# Mutating a nanobody against Bacillus subtilis YjdB

The target was the uncharacterized Bacillus subtilis protein YjdB: HEINSTPTEVKNISISPTHVIKIQDYNLPLKVGETYSVKNNSATRYWTDNQKVAEVDQNGLVTAKSKGKATITLFKGTAVFGKVYVTVY

The starting nanobody, numbered sequentially rather than by an antibody scheme: EVQLVESGGGLVQPGGSLTLSCAASGSLSGYLLMAWYRQAPGKKRELVAGISSRDTTLYMDSVKGRFTISRDNAKNSVYLQMNSLRAEDTAVYYCAALLSEEVIKLYWGQGTLVTVSS

Backbone model:
């Protein structure tokens, strides 16, 4: 499950008085065919906006399918917990 | 400002069908995700179905094969076709949107009630 490449982090941390929101947004460059785990124990769901480019399973494993861009959203219940900006090359 | 307006809820017998509509105040291309959630009394709000601006869909397991989410960019609308309705589908259904920019929150409509009862 370990990834040989180090992802580039983009941290966007926002704390508001009415919400405790931890956003671990980061950029994830992958070659076609590579996998990378975005698993987080606090996340309840993983979702891709662009399954043609990058798929994600229920356990947070991302698979790069074709060149392009996709955003993986991590949810905690009904709240956005973080985003991973995948670029497949 | 994001405004989401649901419609199409009502009373239906088990086995029946309903189509829910959600009209968005802006272009759907500005949304990363449009989704339907539902909440039965005393239960947590749960994701039912979602669709991205790139037509990637997501369904909870209990609705797969019965519910279909779709979108119409010309009308800035998202639809949930609900077939083979069961009593356990009774809930307030909410439209939700996630903007494509760095937005932490989902935006919510006011909800539309679906009651499945004999």
């Amino acid at each position: 499950h370990e990834i040989n490449s180090t992802p580039t982090e983009v941290k966007n941390i926002s704390i508001s008085p009415t919400h405790v929101i931890k956003i671990q947004d980061y950029n994830l460059p992958l070659k076609v065919g590579e996998t990378y785990s975005v698993k987080n124990n606090s996340a309840t769901r993983y979702w891709t906006d662009n399954q043609k480019v990058a798929e994600v399973d229920q356990n947070g494993l991302v698979t790069a399918k074709s060149k392009g861009k996709a955003t993986i959203t991590l949810f905690k219940g009904t709240a956005v917990f973080g985003k991973v900006y995948v670029t497949v090359y | 400002e994001v405004q989401l307006v649901e419609s199409g809820g009502g009373l239906v017998q088990p086995g029946g069908s309903l189509t829910l509509s959600c009209a968005a105040s802006g272009s759907l291309s500005g949304y990363l995700l449009m989704a339907w959630y539902r909440q039965a009394p005393g239960k947590k709000r749960e994701l039912v179905a979602g669709i991205s601006s790139r037509d990637t869909t997501l369904y909870m397991d209990s609705v797969k094969g019965r519910f279909t989410i779709s979108r119409d960019n010309a009308k800035n609308s998202v639809y949930l076709q609900m077939n083979s309705l069961r009593a356990e589908d009774t809930a307030v259904y909410y439209c939700a949107a996630l903007l494509s920019e760095e937005v932490i929150k989902l935006y919510w409509g006011q909800g539309t009630l679906v009651t499945v009862s004999s």

All structures and outcomes here were computed, so each verdict came from a prediction rather than an assay.

## Candidate 1

Changing binder leucine 32 to arginine and threonine 56 to serine weakened predicted binding. In the starting design, the first reference, Leu32 in CDR1 lay against target Asp49 and Thr71, while Thr56 in CDR2 hydrogen-bonded to the target backbone at Asp49 and Gln51. The candidate could not be placed reliably, leaving its contacts unknown.

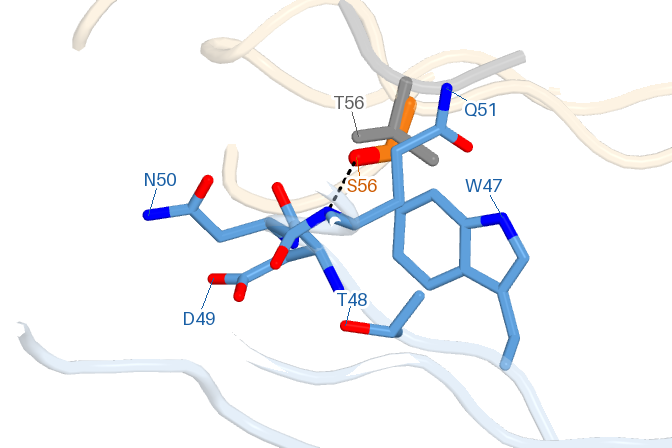
Threonine 56 to serine beside target Trp47 through Gln51, with the old side chain gray, the new one orange and target residues blue. Throughout, dashed lines are the polar contacts of just the one model drawn; the discussion ignores those that don't recur across predictions.

## Candidate 2

Judged against the reference, leucine 32 to tyrosine, threonine 56 to tyrosine and leucine 106 to phenylalanine greatly diminished predicted binding. Leu106 in CDR3 had only grazed target Thr78, but the other two positions were well engaged, so rings there may have crowded the interface. No trustworthy pose emerged to confirm this.

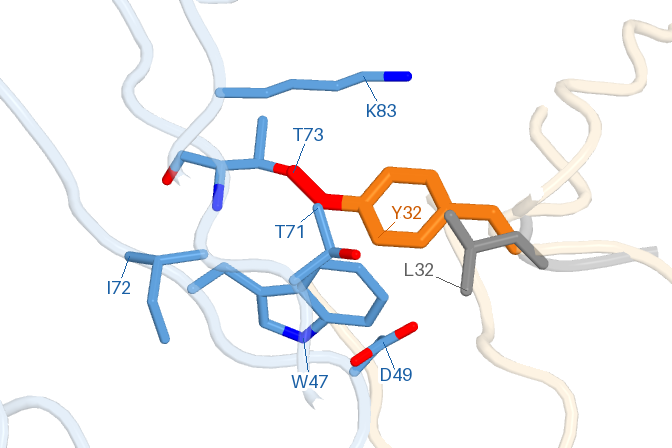
Leucine 32 to tyrosine near target Asp49 and Thr71, with the old binder overlaid on the new pose.

## Candidate 3

Given leucine 33 to methionine, serine 100 to proline and isoleucine 104 to asparagine, the binder was expected to bind far better. Met33 in CDR1 kept leucine's contact with target Trp47 and also reached Phe75, as suits a flexible, sulfur-containing chain among aromatic rings. In CDR3, Ile104 had merely brushed target Val80, whereas Asn104 rested on it and hydrogen-bonded to target Asp25 and Lys83. Pro100 stayed peripheral. The credit could not be divided, and all three mutations entered the new reference.

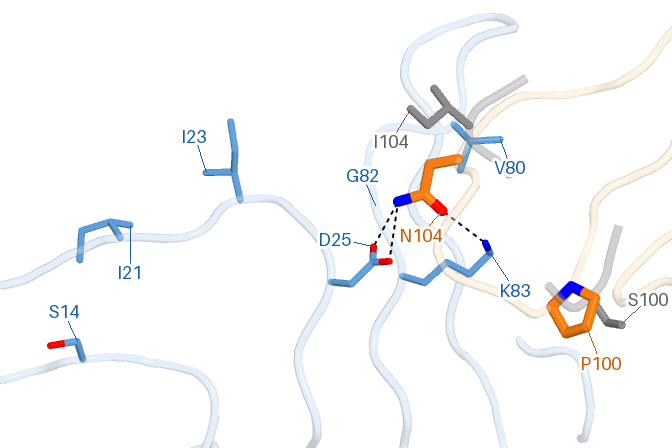
Isoleucine 104 to asparagine and serine 100 to proline, with target Asp25, Val80 and Lys83.

## Candidate 4

The thing to know about valine 103 to tyrosine was that it weakened the modelled interaction. This CDR3 valine had hardly touched target Lys83. The tyrosine reached target Lys22 and Asp25, but binder Asn104 lost its hydrogen bond to Asp25, suggesting that the ring disturbed its neighbour.

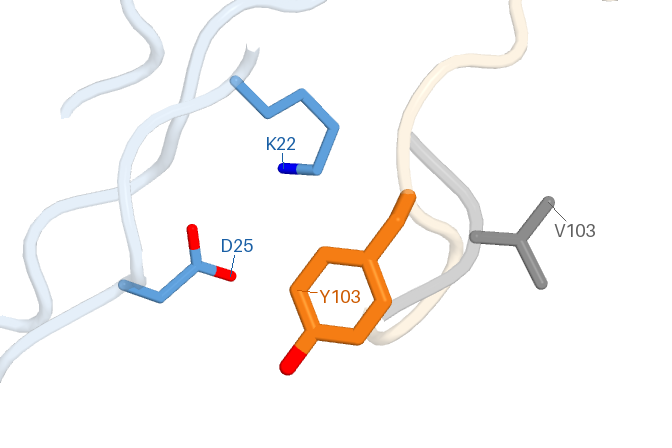
Valine 103 to tyrosine near target Lys22 and Asp25, with the old binder overlaid on the new pose.

## Candidate 5

The consequence of leucine 32 to tyrosine with asparagine 104 to tyrosine was much weaker predicted binding. Leu32 had contacted target Asp49, Thr71 and Lys83, and Asn104 had bonded to target Asp25 and Lys83. Either site may have lacked room for a ring, but there was no dependable pose to inspect.

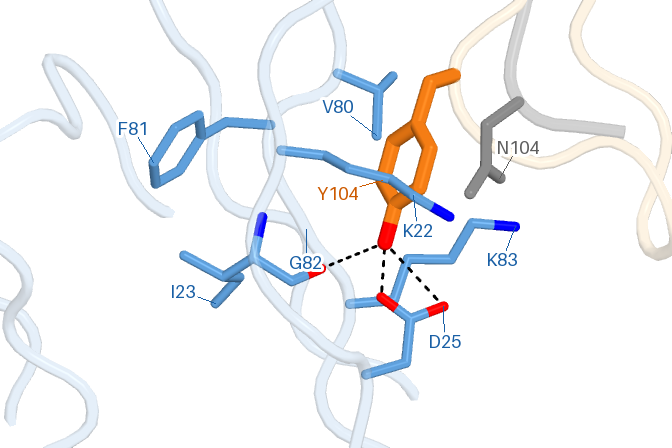
Asparagine 104 to tyrosine near target Asp25, Val80 and Lys83, with the old binder overlaid on the new pose.

## Candidate 6

Compared with the reference, methionine 33 to leucine, arginine 54 to tyrosine and leucine 98 to glutamate diminished predicted binding. Leu33 gave up target Phe75, while Tyr54 in CDR2 added target Asp49 to arginine's contact with Asn50. Glu98 in CDR3 retained leucine's partners, adding a hydrogen bond to target Thr73 and a salt bridge to Lys83. Lost packing, or the cost of partly burying a charge, may have outweighed those gains.

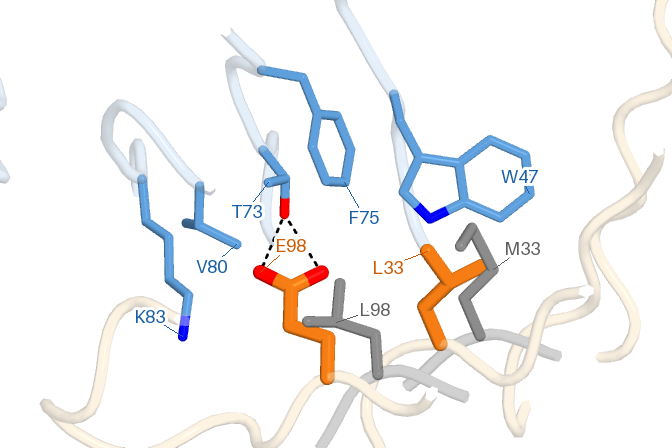
Leucine 98 to glutamate and methionine 33 to leucine, with target Trp47, Thr73, Phe75 and Lys83.

## Candidate 7

With threonine 56 to serine alone, the prediction was that the binder would probably bind worse. Serine's hydroxyl still bonded to the target backbone, but threonine's packing against target Trp47 and Thr48 disappeared. This tentatively suggested that the methyl group mattered.

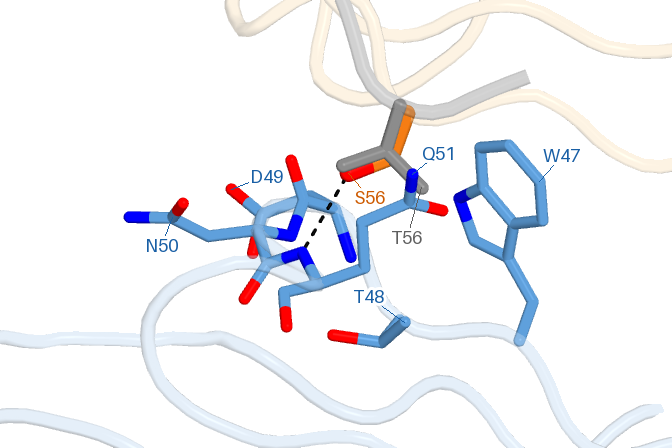
Threonine 56 to serine beside target Trp47, Thr48, Asp49 and Gln51.

## Candidate 8

The point about proline 100 to lysine was that it left the computed interaction about as strong. Both residues only skimmed target Lys83 and Tyr85, which may explain the tolerance for such different chemistry. The reference kept proline.

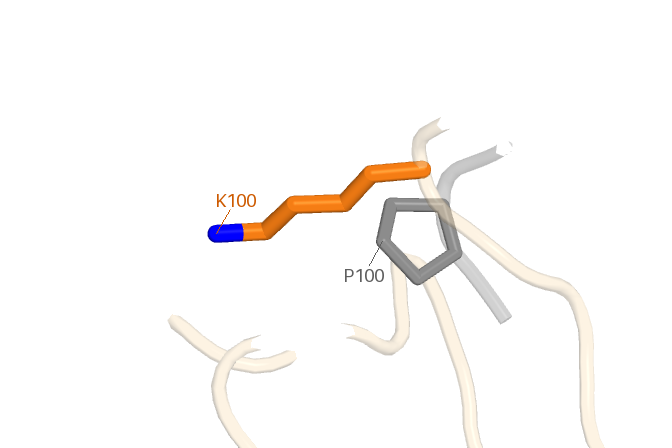
Proline 100 to lysine, with no target residue near enough to draw.

## Candidate 9

Mutating asparagine 104 to aspartate weakened predicted binding. Aspartate formed salt bridges with target Lys22 and Lys83, but put a negative charge beside target Asp25, where asparagine had offered a hydrogen bond. A neutral amide seemed better suited to this patch of mixed charges.

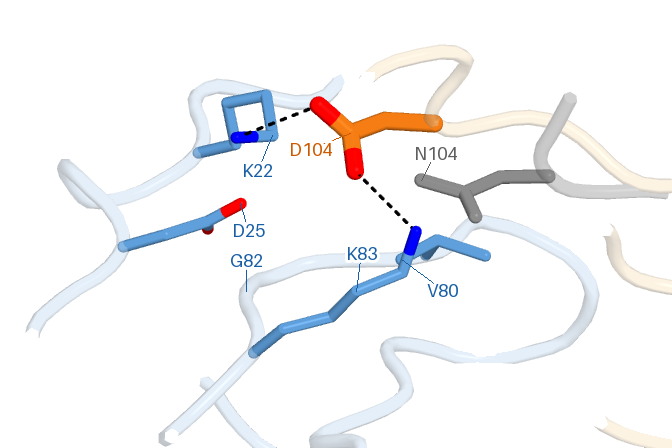
Asparagine 104 to aspartate among target Lys22, Asp25, Val80 and Lys83.

## Candidate 10

Judged against the reference, glutamate 102 to glutamine conferred essentially no change in predicted binding. The CDR3 glutamate had sat at the fringe of target Asp25, Lys83 and Tyr85, and glutamine settled against Asp25. Removing the charge brought no evident net benefit, so Glu102 stayed.

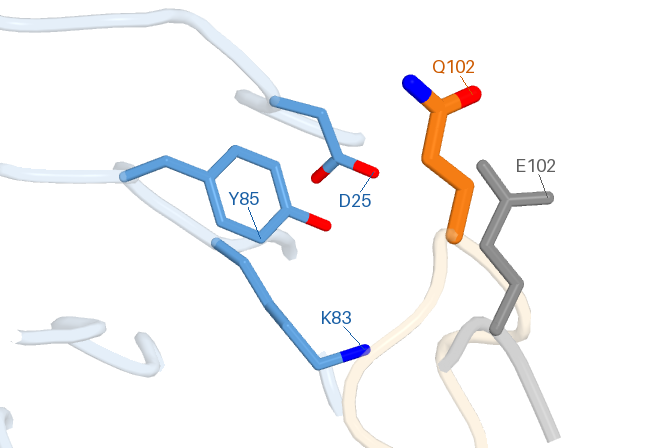
Glutamate 102 to glutamine near target Asp25, Lys83 and Tyr85.

## Candidate 11

Given arginine 54 to lysine, leucine 58 to phenylalanine and leucine 98 to tyrosine, the binder was expected to bind far worse. Arg54 had touched target Asn50, Leu58 target Trp47, and Leu98 target Thr73, Val80 and Lys83. Without a credible new pose, the contacts could not explain the loss.

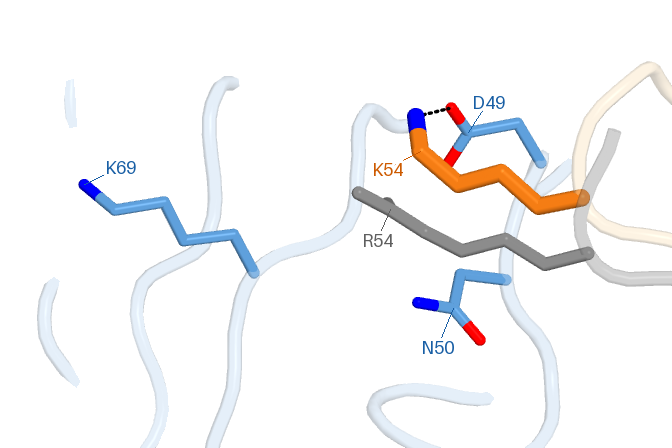
Arginine 54 to lysine near target Asp49, Asn50 and Lys69.

## Candidate 12

The thing to know about arginine 54 to tyrosine with valine 103 to glycine was that the pair strengthened the modelled interaction. Tyr54 lay against target Asp49 as well as Asn50. Gly103 made a backbone hydrogen bond to target Lys83, which valine had only brushed, perhaps because glycine allowed the loop to bend more freely. Neither mutation was tested alone, and Tyr54 had also appeared in the weaker-ranked candidate 6. Both passed into the new reference.

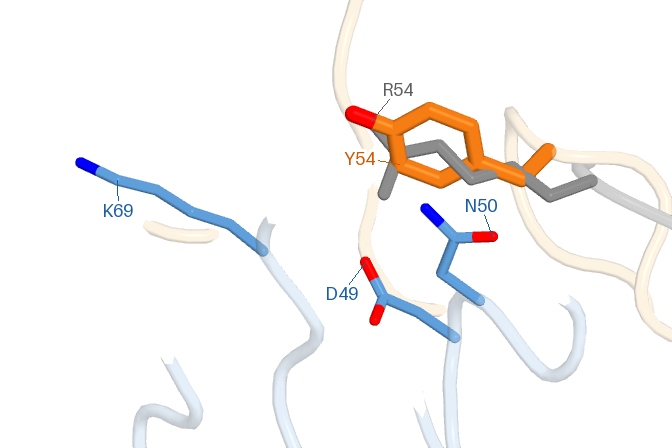
Arginine 54 to tyrosine near target Asp49, Asn50 and Lys69.

## Candidate 13

The consequence of threonine 56 to histidine was weaker predicted binding. Histidine preserved the packing against target Trp47, Thr48 and Gln51 but lost the hydrogen bonds to the backbone of Asp49 and Gln51. Together with candidate 7, this suggested that the site favored threonine's combination of hydroxyl and methyl groups.

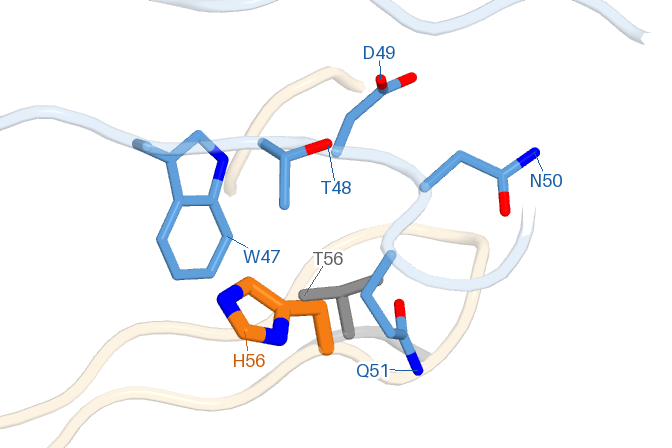
Threonine 56 to histidine beside target Trp47 through Gln51.

## Candidate 14

Compared with the reference, leucine 58 to tyrosine improved predicted binding. This CDR2 leucine had leaned on target Arg45 and Trp47. Tyrosine kept the Trp47 contact and hydrogen-bonded to that arginine, so a ring with a polar tip apparently suited both neighbours. The candidate became the reference.

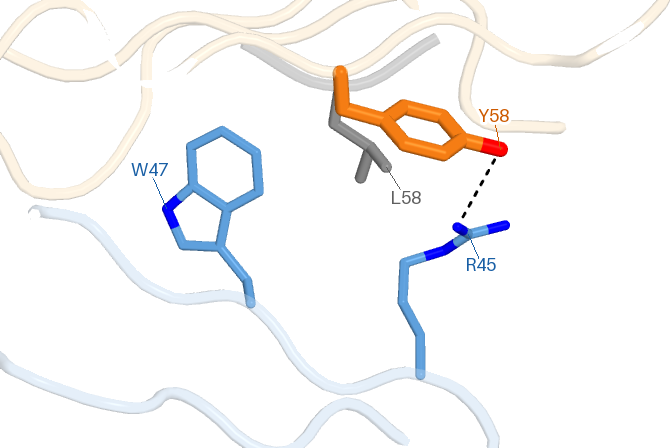
Leucine 58 to tyrosine beside target Arg45 and Trp47.

## Candidate 15

With glycine 30 to arginine, asparagine 104 to threonine and leucine 106 to phenylalanine, the binder was expected to bind much worse. Position 30 in CDR1 made no lasting contact either way. Thr104 lost asparagine's hydrogen bond to target Lys83, and Phe106 kept target Phe75 but traded Thr78 for Val80. Binder Met33 also came away from target Phe75. Any of these shifts could have contributed.

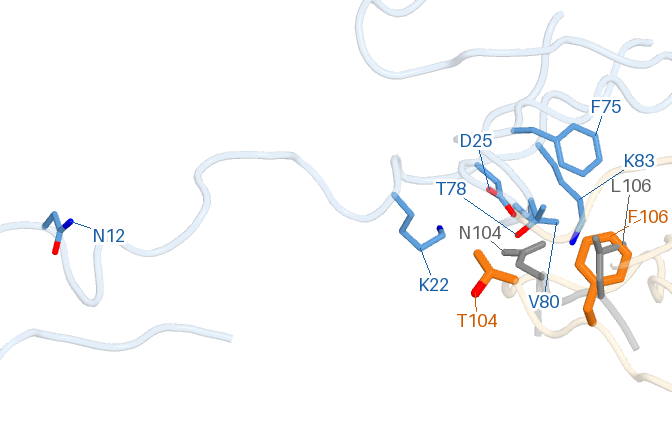
Asparagine 104 to threonine and leucine 106 to phenylalanine, with target Phe75, Thr78, Val80 and Lys83.

## Candidate 16

The point about tyrosine 58 to leucine, lysine 105 to glycine and leucine 106 to phenylalanine was that together they greatly weakened the computed interaction. Leu58 surrendered the hydrogen bond to target Arg45, and Phe106 again exchanged target Thr78 for Val80. Position 105 in CDR3 remained marginal. Undoing candidate 14 plausibly explained part of the drop.

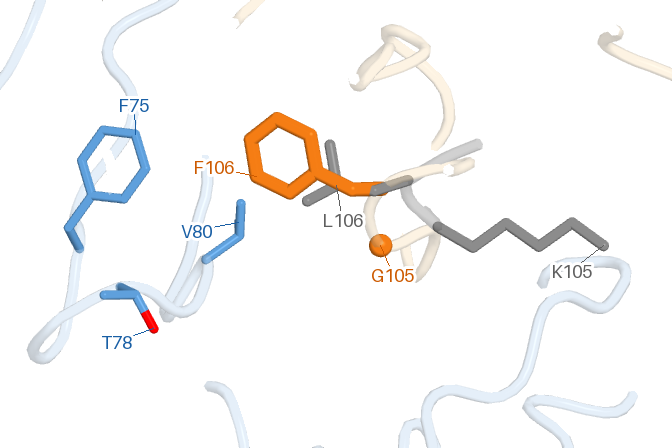
Leucine 106 to phenylalanine and lysine 105 to glycine, with target Phe75, Thr78 and Val80 and the old binder overlaid on the new pose.

## Candidate 17

Combining glycine 30 to arginine, tyrosine 58 to leucine and glycine 103 to proline weakened predicted binding. Leu58 retained target Trp47 but lost the bond to target Arg45. Positions 30 and 103 had no persistent contacts before or after, the earlier Gly103 bond no longer being steady in this reference. Losing tyrosine was a plausible cause, although proline may also have constrained CDR3.

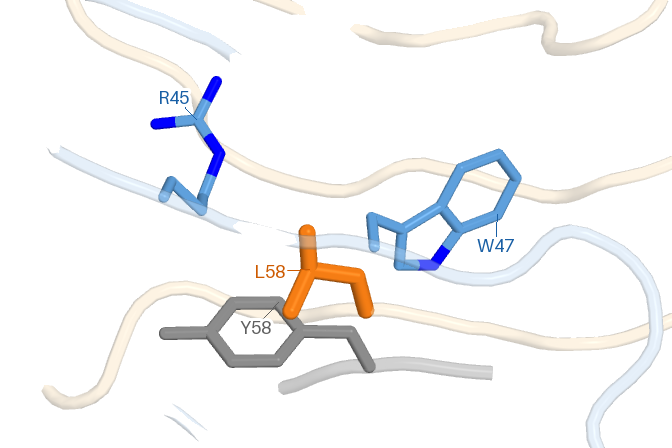
Tyrosine 58 to leucine beside target Arg45 and Trp47.

## Candidate 18

Judged against the reference, glycine 103 to glutamine sharply diminished predicted binding. Glutamine only grazed target Lys83, so its own contacts did not explain the result. Elsewhere, binder Leu32 lost its backbone hydrogen bond to target Trp47, and binder Met33 lost target Phe75. A side chain here may have reshaped CDR3 and shifted how the nanobody sat.

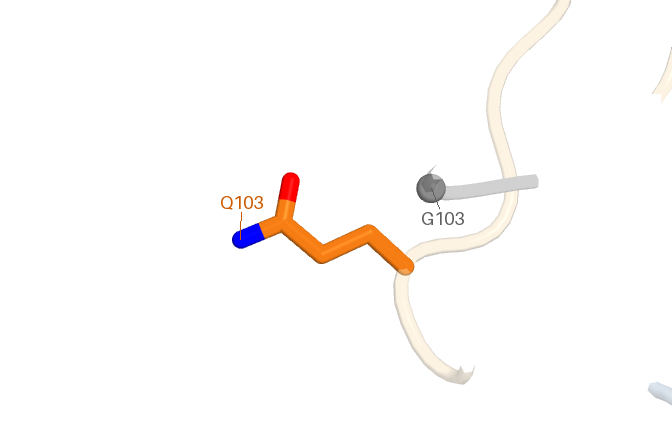
Glycine 103 to glutamine, with no target residue near enough to draw.

## Candidate 19

Given leucine 32 to arginine, threonine 56 to valine and proline 100 to tryptophan, the binder was expected to bind far worse. Valine lacked a hydroxyl for bonding to the target backbone, arginine replaced a leucine seated on target Asp49 and Thr71, and tryptophan added bulk at the periphery. With no reliable pose, these remained possible causes only.

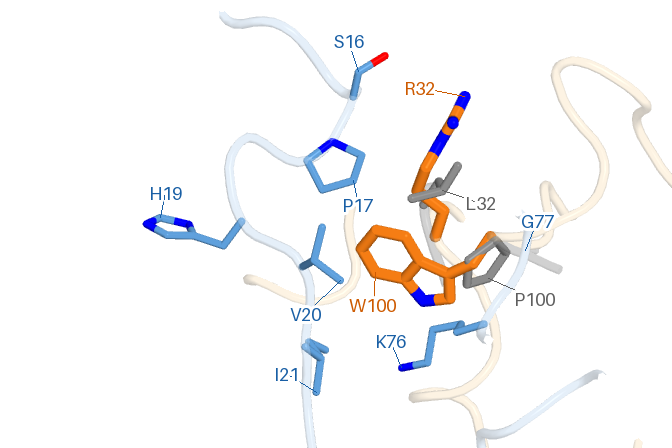
Proline 100 to tryptophan and leucine 32 to arginine, with target His19, Val20 and Lys76 and the old binder overlaid on the new pose.

## The resulting design and the target's preferences

The best design overall was candidate 14: EVQLVESGGGLVQPGGSLTLSCAASGSLSGYLMMAWYRQAPGKKRELVAGISSYDTTYYMDSVKGRFTISRDNAKNSVYLQMNSLRAEDTAVYYCAALLPEEGNKLYWGQGTLVTVSS

It carried Met33, Tyr54, Tyr58, Pro100, Gly103 and Asn104. Its interface was confidently modelled, and it was predicted to bind far better than the start.

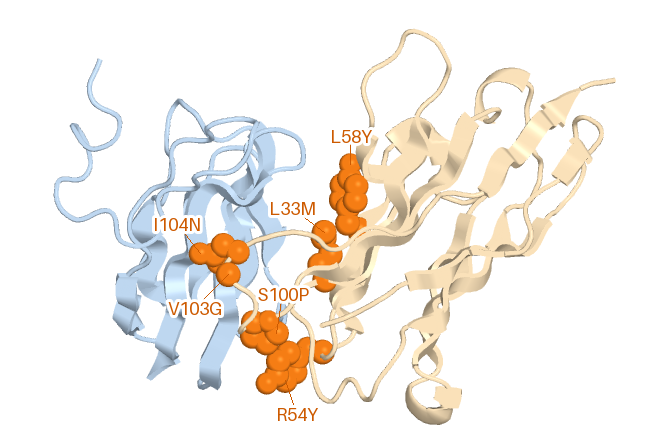
The whole final complex, with the target pale blue, the binder pale orange and side chains that differ from the start as orange spheres.

Along the target's strand and loop from Arg45 to Gln51, the predictions favored side chains that combined packing with hydrogen bonding. Binder position 58 preferred tyrosine, serving target Arg45 and Trp47, and position 56 preferred threonine, small and able to bond to the loop's backbone. Binder Ser52 and Tyr54 also met this loop, though their separate contributions were untested.

Across target Trp47 and the stretch from Thr71 to Val80, the favored design used nonpolar, nonaromatic side chains: binder Leu32, Met33, Leu98 and Leu106. Its framework added Tyr37 and Trp108 against target Thr78, and Leu47 against target Arg45. Near target Lys22, Asp25 and Lys83, the predictions favored neutral asparagine at binder position 104, preceded by glycine. Binder positions 100 and 102 tolerated lysine and glutamine, respectively.

The predictions argued against a negative charge at binder position 104, large side chains at 103 and replacing Thr56. Arginine or tyrosine at 32, glutamate or tyrosine at 98, and phenylalanine at 106 also warranted caution, although these appeared only alongside other mutations.